User: A phenylalanine, flanked by alanine and glycine, sits in a loop near the C-terminus of my target, the cell wall-active antibiotics response LiaF-like C-terminal domain-containing protein from Streptococcus oralis. What should an antibody Fv offer such a surface?

Target: MEVAFGDAKIYYDNAEMLGDFATLNIEVAFGNATVYVPQHWRVDLKVETSFGAAKADAPVAPTSKTLIIRGEVAFGKLGVVYVK

Starting Fv: VH: DVQLQESGPSLVKPSQTLSLTCSVTGDSVSIRQWSWIRKFPGNRLEYMGFVFYSGSTLYNPSLKSRISITRDTSKNQYYLDLNSVTTEDTATYYCANDDLDYWGQGTLVTVSA VL: DIVLTQSPATLSVTPGNSVSLSCRASQSVDDFLHWYQQKSHESPRLLIKYASELASGIPSRFSGSGSGTDFTLSINSVETEDFGMYFCQQAYNMQITFGGGTKLEIK

Folding the sequences together gives this model.
Amino acid sequence: MEVAFGDAKIYYDNAEMLGDFATLNIEVAFGNATVYVPQHWRVDLKVETSFGAAKADAPVAPTSKTLIIRGEVAFGKLGVVYVK
Amino acid sequence: DVQLQESGPSLVKPSQTLSLTCSVTGDSVSIRQWSWIRKFPGNRLEYMGFVFYSGSTLYNPSLKSRISITRDTSKNQYYLDLNSVTTEDTATYYCANDDLDYWGQGTLVTVSA
Amino acid sequence: DIVLTQSPATLSVTPGNSVSLSCRASQSVDDFLHWYQQKSHESPRLLIKYASELASGIPSRFSGSGSGTDFTLSINSVETEDFGMYFCQQAYNMQITFGGGTKLEIK
């Protein structure tokens, strides 16, 4: 999924990951983008953030399920929040 | 250090396409985000758009699809095309890197009959 | 459209004194407000990111504050190299609006 403008929320809170890894490709041009993930996932944040900012909460617990987030953050901000 | 240099015509006639080149040294066009900005007479700045390292582009809506930003990674250059120019497009045009902390020196383009 | 209004248009100061430059947005831009300096015959230079984060290589006499609609760039003990134009820029939306600038000149 790509986020080009404005505020965006991406929800994986009820998702199931069939393999050990999944990749989200994202481009955040402006505004705030937030990705909500289950507590049993690990997020590997691999975005380019020269001007923009990207942060993830600390993982809640070790797991074999990893979401790799790749892409770019231009003028916006990207956040990752673990949810119950 | 990254260096950027704009090149292209200094005079363009109304209704033509303004085409500029930014030559980049000290960094790779294929791994960064690159911007075009212009400064009108009277010190007004306008951000025109940029290209993501993926090749995706994003443009200021005020340019109404007249703008195209492309790149040639083999030449380490990226380009601005602005279609259907008018005298209101007279400005100094700058290319800049993803942090907007390295800018070219700027090139004045005059749109005049 | 988001309009940025900078004041004053011109600010005269004796080197060694401190100044504050104002930027007001017509609607909230959260902290997506950036400051640039442009001296005569030079390209713009980024000073402050996200209202208050000092850009790399910028002297600590520069600082920024504010959020939402009201923002301030402060220069403590102005030096002779600080004279020039100062622009604010919002990057909250695609317009990426710049303010009209404040000219900082020697008194």

Expert: Comparing mutants can suggest an answer, though every structure and outcome here is computed, not measured. Numbering runs sequentially along each chain. The starting Fv has no reliable docking arrangement.

User: What do heavy-chain R32K in CDR-H1 and F52Y in CDR-H2 do?

Expert: The mutant comes out behind in the prediction. The swaps conserve a positive charge and an aromatic ring, but neither design docks convincingly, so contacts cannot explain the difference. The start remains the running best.

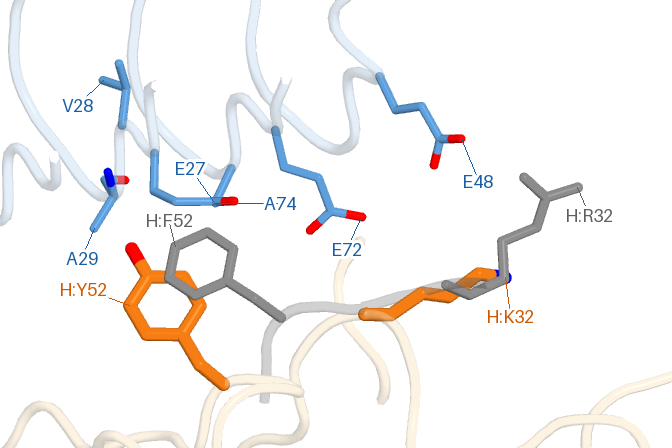
Heavy-chain R32K and F52Y near target E27, E48 and E72, with old side chains gray, new ones orange and target residues blue. Each close-up shows one of several predicted models, with close polar atoms joined by dashes; only those that persist from model to model count as bonds in the text.

User: And heavy-chain D98N in CDR-H3 with light-chain A55L in CDR-L2?

Expert: This pair is predicted to bind far better and becomes the running best. A defined complex appears, with heavy-chain N98 against target F75, while light-chain L55 makes no consistent contact. Removing a charge beside a hydrophobic ring plausibly helps, though neither swap is isolated.

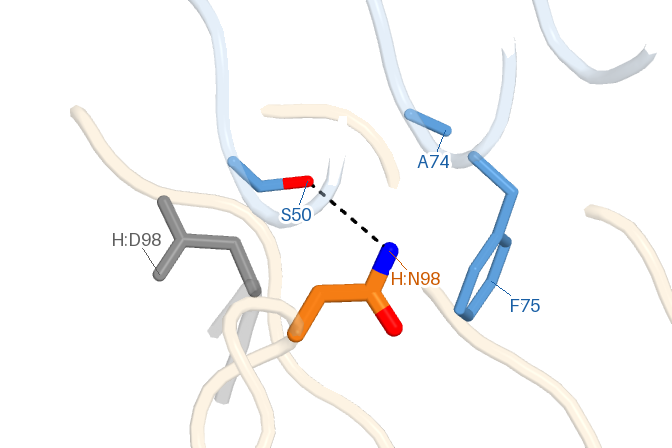
Heavy-chain D98N with target S50, A74 and F75.

User: What about heavy-chain Y53F and S54D, both in CDR-H2?

Expert: The modelled interaction gets much weaker, and reliable docking is lost. Heavy-chain Y53 had rested against target E48 and E72, while S54 hydrogen-bonded to target E27 and E72. An aspartate among those glutamates probably meets repulsion.

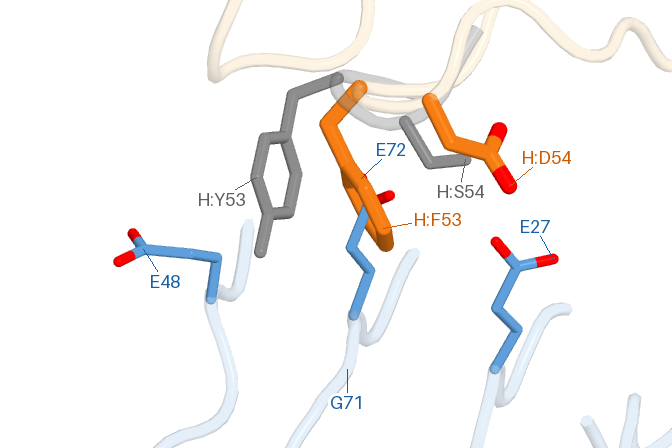
Heavy-chain Y53F and S54D, overlaid on the earlier pose, with target E27, E48 and E72.

User: How do light-chain D31Y and F32N fare in CDR-L1?

Expert: They underperform in silico. Tyrosine gives up the aspartate's salt bridge to target K77. The phenylalanine had covered target G31, N32, G76 and K77, whereas asparagine only grazes target F75. Either loss could matter.

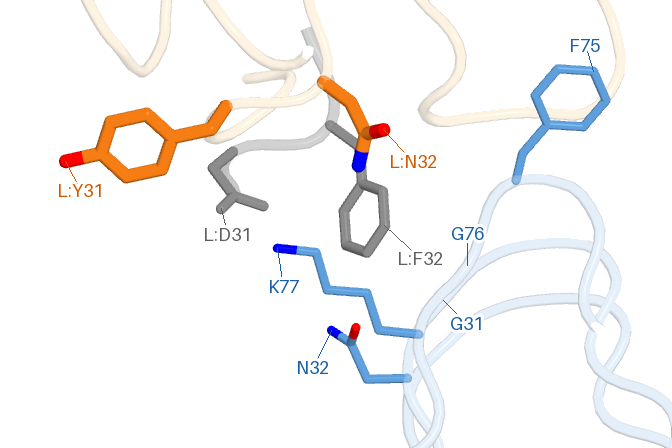
Light-chain D31Y and F32N with target G31, N32 and K77.

User: Suppose heavy-chain Q33H and D99Q join light-chain N93W.

Expert: That is predicted to be strongly deleterious, leaving no dependable pose. Heavy-chain Q33 in CDR-H1 had hydrogen-bonded to target S50, E72 and the V73 backbone, a network histidine may not reproduce. Heavy-chain D99 had touched target S50, and light-chain N93 had brushed target F30, so the bulkier replacements could also contribute.

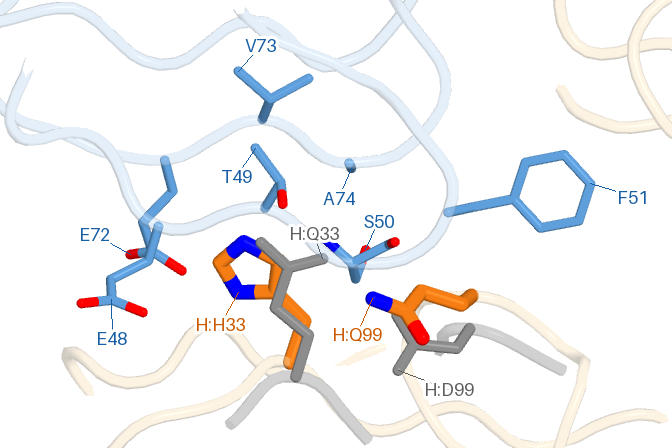
Heavy-chain Q33H and D99Q, overlaid on the earlier pose, with target S50, E72 and V73.

User: What happens with heavy-chain Y53I and light-chain A91S?

Expert: The mutant comes out ahead in the prediction, and both swaps carry forward. Isoleucine keeps the packing against target E48 and E72 and the backbone hydrogen bond to E72. Serine, in CDR-L3, meets target F75 as alanine did. Heavy-chain S54 actually loses its side-chain bond to target E72, so the contacts leave the gain unexplained.

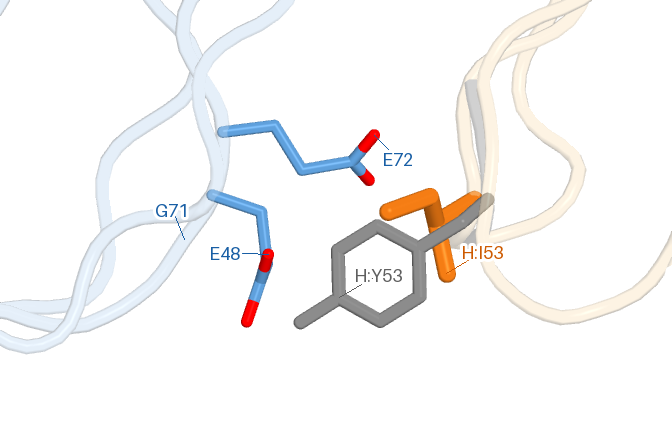
Heavy-chain Y53I with target E48, G71 and E72.

User: And heavy-chain I53T with light-chain I96V?

Expert: These are predicted to bind worse than the running best. Threonine adds a hydrogen bond to target E72 but leaves target E48. Valine, in CDR-L3, still touches target F30 and F75. Both swaps shed nonpolar surface, which may cost more than the bond returns.

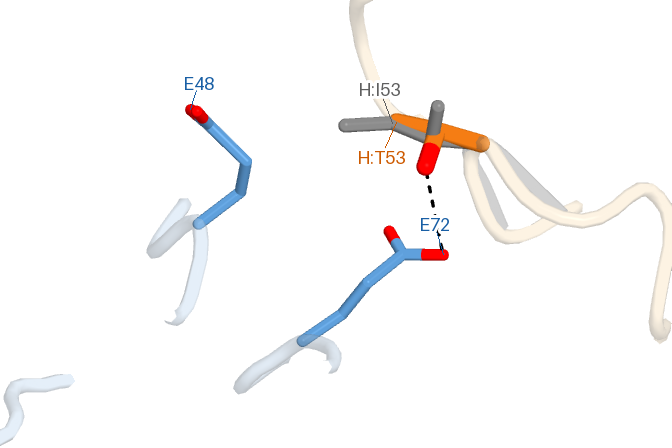
Heavy-chain I53T with target E48 and E72.

User: How about heavy-chain S56N with light-chain D30N and M94G?

Expert: The modelled interaction gets weaker. Heavy-chain N56 in CDR-H2 gains a hydrogen bond to target E27, but light-chain position 30 loses its faint touch on target N32. Glycine gives up most of methionine's contact with target F30, and heavy-chain Q33 and F52 leave target A74. Lost packing may outweigh the new polar contacts.

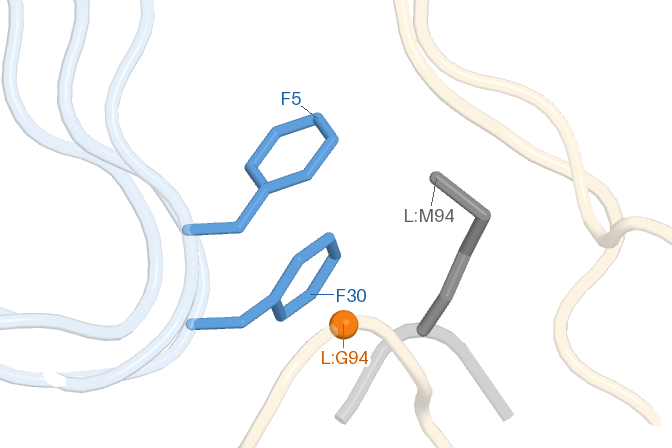
Light-chain M94G with target F5 and F30.

User: What if heavy-chain S56N comes with heavy-chain L58V and light-chain Q95G?

Expert: That combination outperforms in silico and becomes the running best. Asparagine hydrogen-bonds to and lies against target E27, which serine scarcely reached. Valine contacts target F30 as well as F5, which leucine already touched. Position 95 makes no lasting contact either way, but light-chain D30 and Y92 gain hydrogen bonds to target N32 and D7, respectively. The interface seems to settle differently, with no single swap provably responsible.

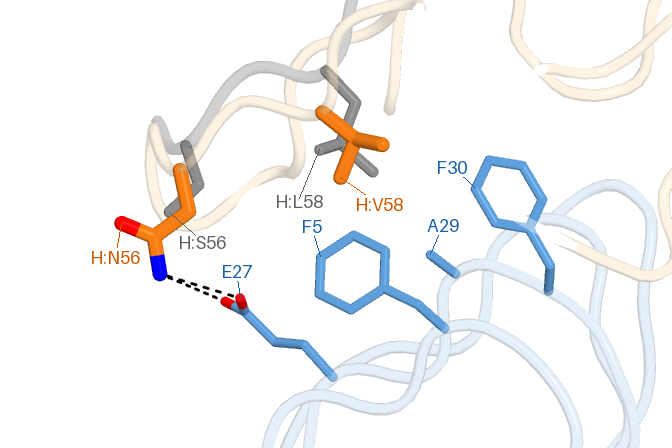
Heavy-chain S56N and L58V with target F5, E27 and F30.

User: What of heavy-chain S54K with light-chain F32Y and M94G?

Expert: They come out behind in the prediction. Lysine loses serine's hydrogen bond to target E27 and forms no salt bridge despite the nearby acids. Tyrosine bonds to the target G31 backbone but leaves G76. Glycine abandons target F5, which methionine contacts in the running best, so lost packing is again a suspect.

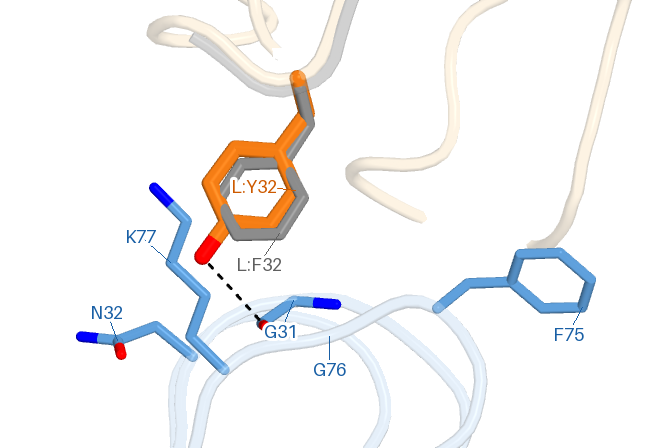
Light-chain F32Y with target G31, N32 and G76.

User: And heavy-chain Q33L and N56H with light-chain F32N?

Expert: This mutant is predicted to bind much worse. Leucine touches target S50 and A74 but cannot make glutamine's hydrogen bonds. Light-chain N32 retains only a glancing contact with target N32. Histidine preserves the interactions with target E27, making the other swaps likelier causes.

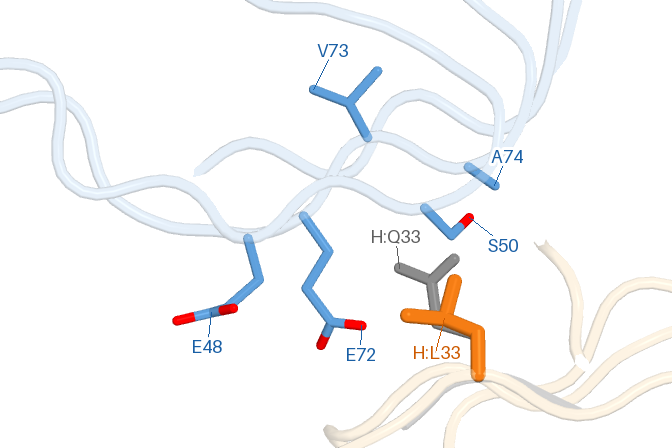
Heavy-chain Q33L with target S50, E72 and V73.

User: What do heavy-chain F50R and light-chain F32L do?

Expert: They are predicted to be highly deleterious, and the Fv no longer docks reliably. Heavy-chain F50 in CDR-H2 had nestled against target A29, F30, A74 and F75, a nonpolar patch that probably suits arginine poorly. Leucine also removes the flat ring that lay over target G31 and G76.

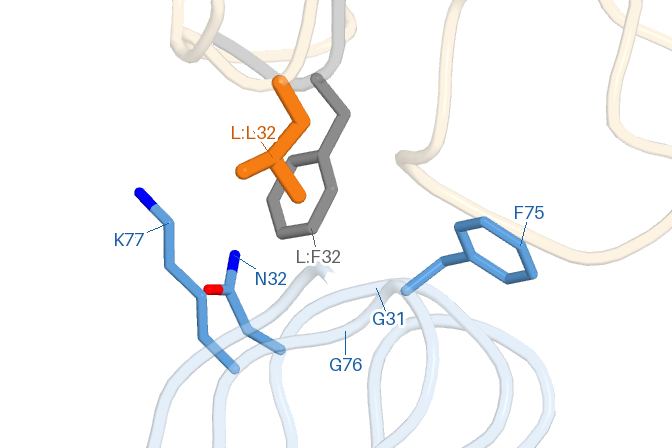
Light-chain F32L, overlaid on the earlier pose, with target G31, G76 and K77.

User: How do light-chain F32V and Y92H compare?

Expert: They underperform the running best in silico. Valine makes no steady contact with the target. Histidine, in CDR-L3, loses tyrosine's hydrogen bond to target D7 and its packing on D7 and G31, merely brushing target F30. Both shorter side chains seem unable to span the gap.

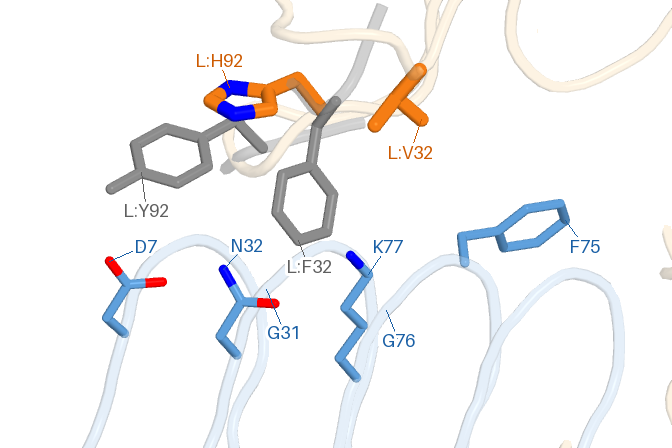
Light-chain F32V and Y92H with target D7, G31 and N32.

User: What about heavy-chain I53F with light-chain Y92F?

Expert: The modelled interaction weakens sharply. Heavy-chain F53 keeps target E72 but loses E48. Without its hydroxyl, light-chain position 92 no longer bonds to target D7, though its backbone bonds to target G31. Light-chain D30 also loses its bond to target N32 and sits near target D7, where like charges probably repel.

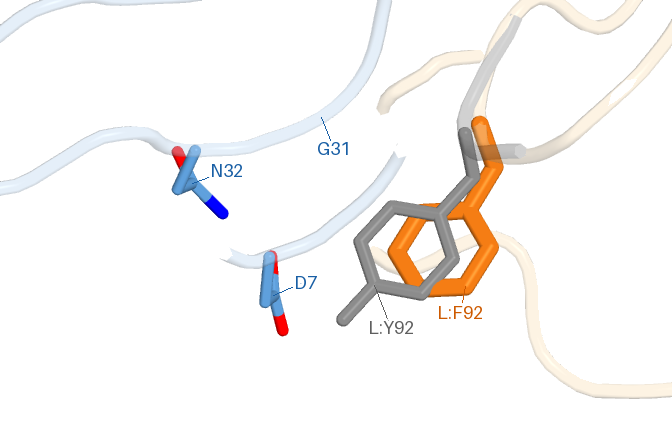
Light-chain Y92F with target D7, G31 and N32.

User: And heavy-chain D99Y with light-chain S91E?

Expert: The pair falls far behind in the prediction. Tyrosine and glutamate keep the old contacts and add hydrogen bonds to the backbone of target T49 and G76, respectively. However, heavy-chain Q33 loses its bond to target V73, and light-chain F32 leaves target G31. The larger side chains may displace their neighbours, and burying a charge beside target F75 is probably costly.

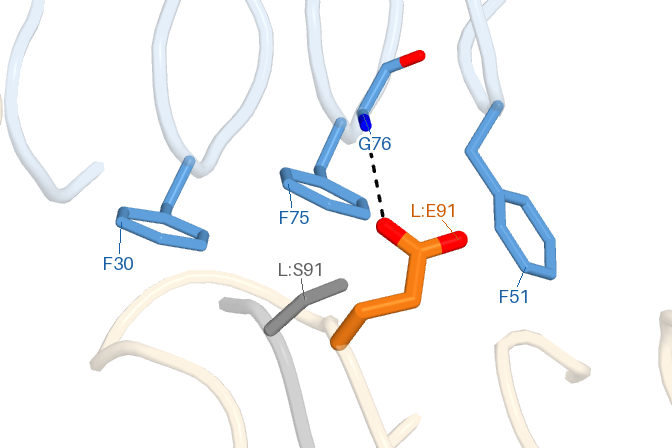
Light-chain S91E with target F51, F75 and G76.

User: What happens with heavy-chain S30R and L100E?

Expert: They are predicted to be about neutral, so the running best stands. Position 30 in CDR-H1 stays clear of the target. Glutamate, in CDR-H3, keeps leucine's contact with target F51 but loses F75. The contacts don't show why a charge is tolerated here.

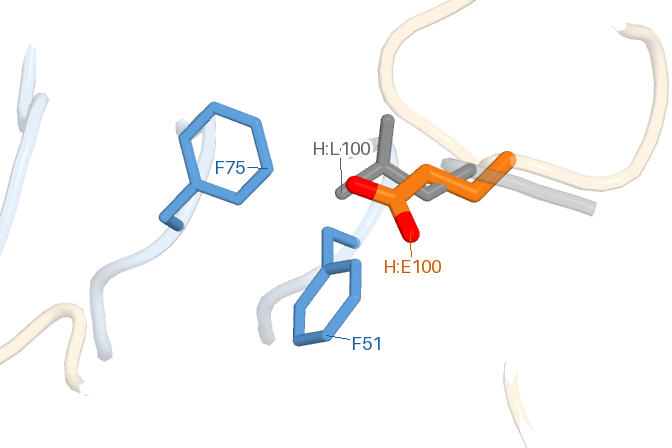
Heavy-chain L100E with target F51 and F75.

User: And heavy-chain D99F with L100I?

Expert: This mutant is predicted to bind far worse. Phenylalanine still touches target S50, and isoleucine target F51 and F75, while heavy-chain V58 loses target F30. That explains little, but every larger, uncharged replacement for heavy-chain D99 appears in a much poorer mutant, suggesting that its size or charge matters.

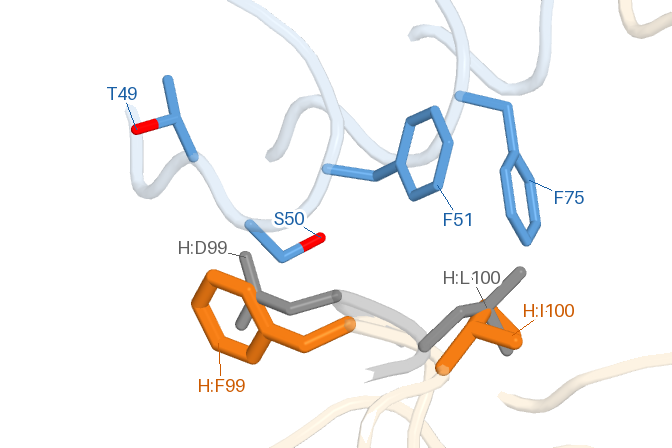
Heavy-chain D99F and L100I with target S50, F51 and F75.

User: What about heavy-chain F52L with light-chain N93S?

Expert: The modelled interaction gets weaker. Leucine keeps target E27 and E72 but loses A29 and A74, which the ring had reached. Light-chain position 93 only trades a marginal contact with target F30 for others with F5 and G6, so the missing ring is the likelier cause.

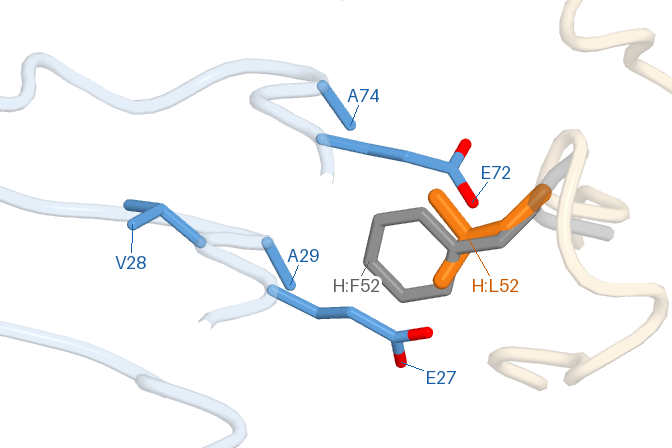
Heavy-chain F52L with target E27, A29, E72 and A74.

User: Which design is best overall?

Expert: The one carrying heavy-chain Y53I, S56N, L58V and D98N with light-chain A55L, A91S and Q95G. It has a confidently modelled interface and is predicted to bind far better than the start.

Final Fv: VH: DVQLQESGPSLVKPSQTLSLTCSVTGDSVSIRQWSWIRKFPGNRLEYMGFVFISGNTVYNPSLKSRISITRDTSKNQYYLDLNSVTTEDTATYYCANNDLDYWGQGTLVTVSA VL: DIVLTQSPATLSVTPGNSVSLSCRASQSVDDFLHWYQQKSHESPRLLIKYASELLSGIPSRFSGSGSGTDFTLSINSVETEDFGMYFCQQSYNMGITFGGGTKLEIK

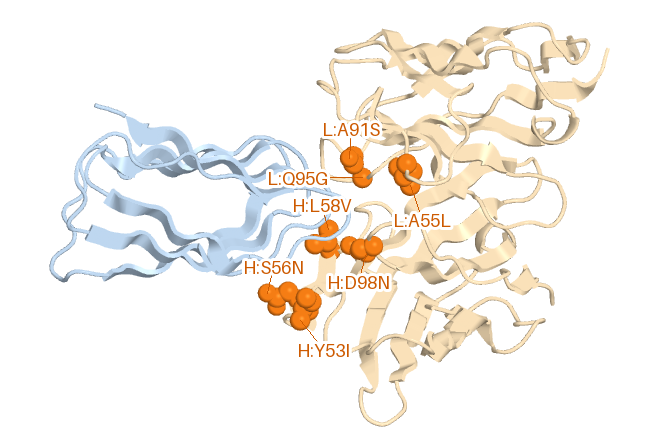
The final complex, with the target pale blue, the binder pale orange and side chains that differ from the start as orange spheres.

User: So what does this target want from a binder?

Expert: The predictions favor enclosing its phenylalanines, although swaps come in groups, so individual preferences are inferred. Target F75 is surrounded by heavy-chain Y47, F50, N98 and L100 and light-chain S91 and I96, all uncharged. Target F5 and F30 take nonpolar packing from heavy-chain V58, with light-chain M94 on the former and I96 on the latter. Target F51 rests against heavy-chain L100 and light-chain H34, L46, K49 and Y50.

Over the target's alanines and glycines, the predictions favor phenylalanine at heavy-chain 50 and 52 and light-chain 32. Its acidic side chains suit neutral hydrogen-bond donors: heavy-chain Q33 for target E72, heavy-chain S54 and N56 for target E27, and light-chain Y92 for target D7. Isoleucine suits heavy-chain 53, and light-chain D31 complements target K77.

They disfavor a charge at heavy-chain 50 or 54 or light-chain 91, bulk in place of heavy-chain D99, shrinking the aromatic contacts or light-chain M94, and giving up packing for an extra hydrogen bond.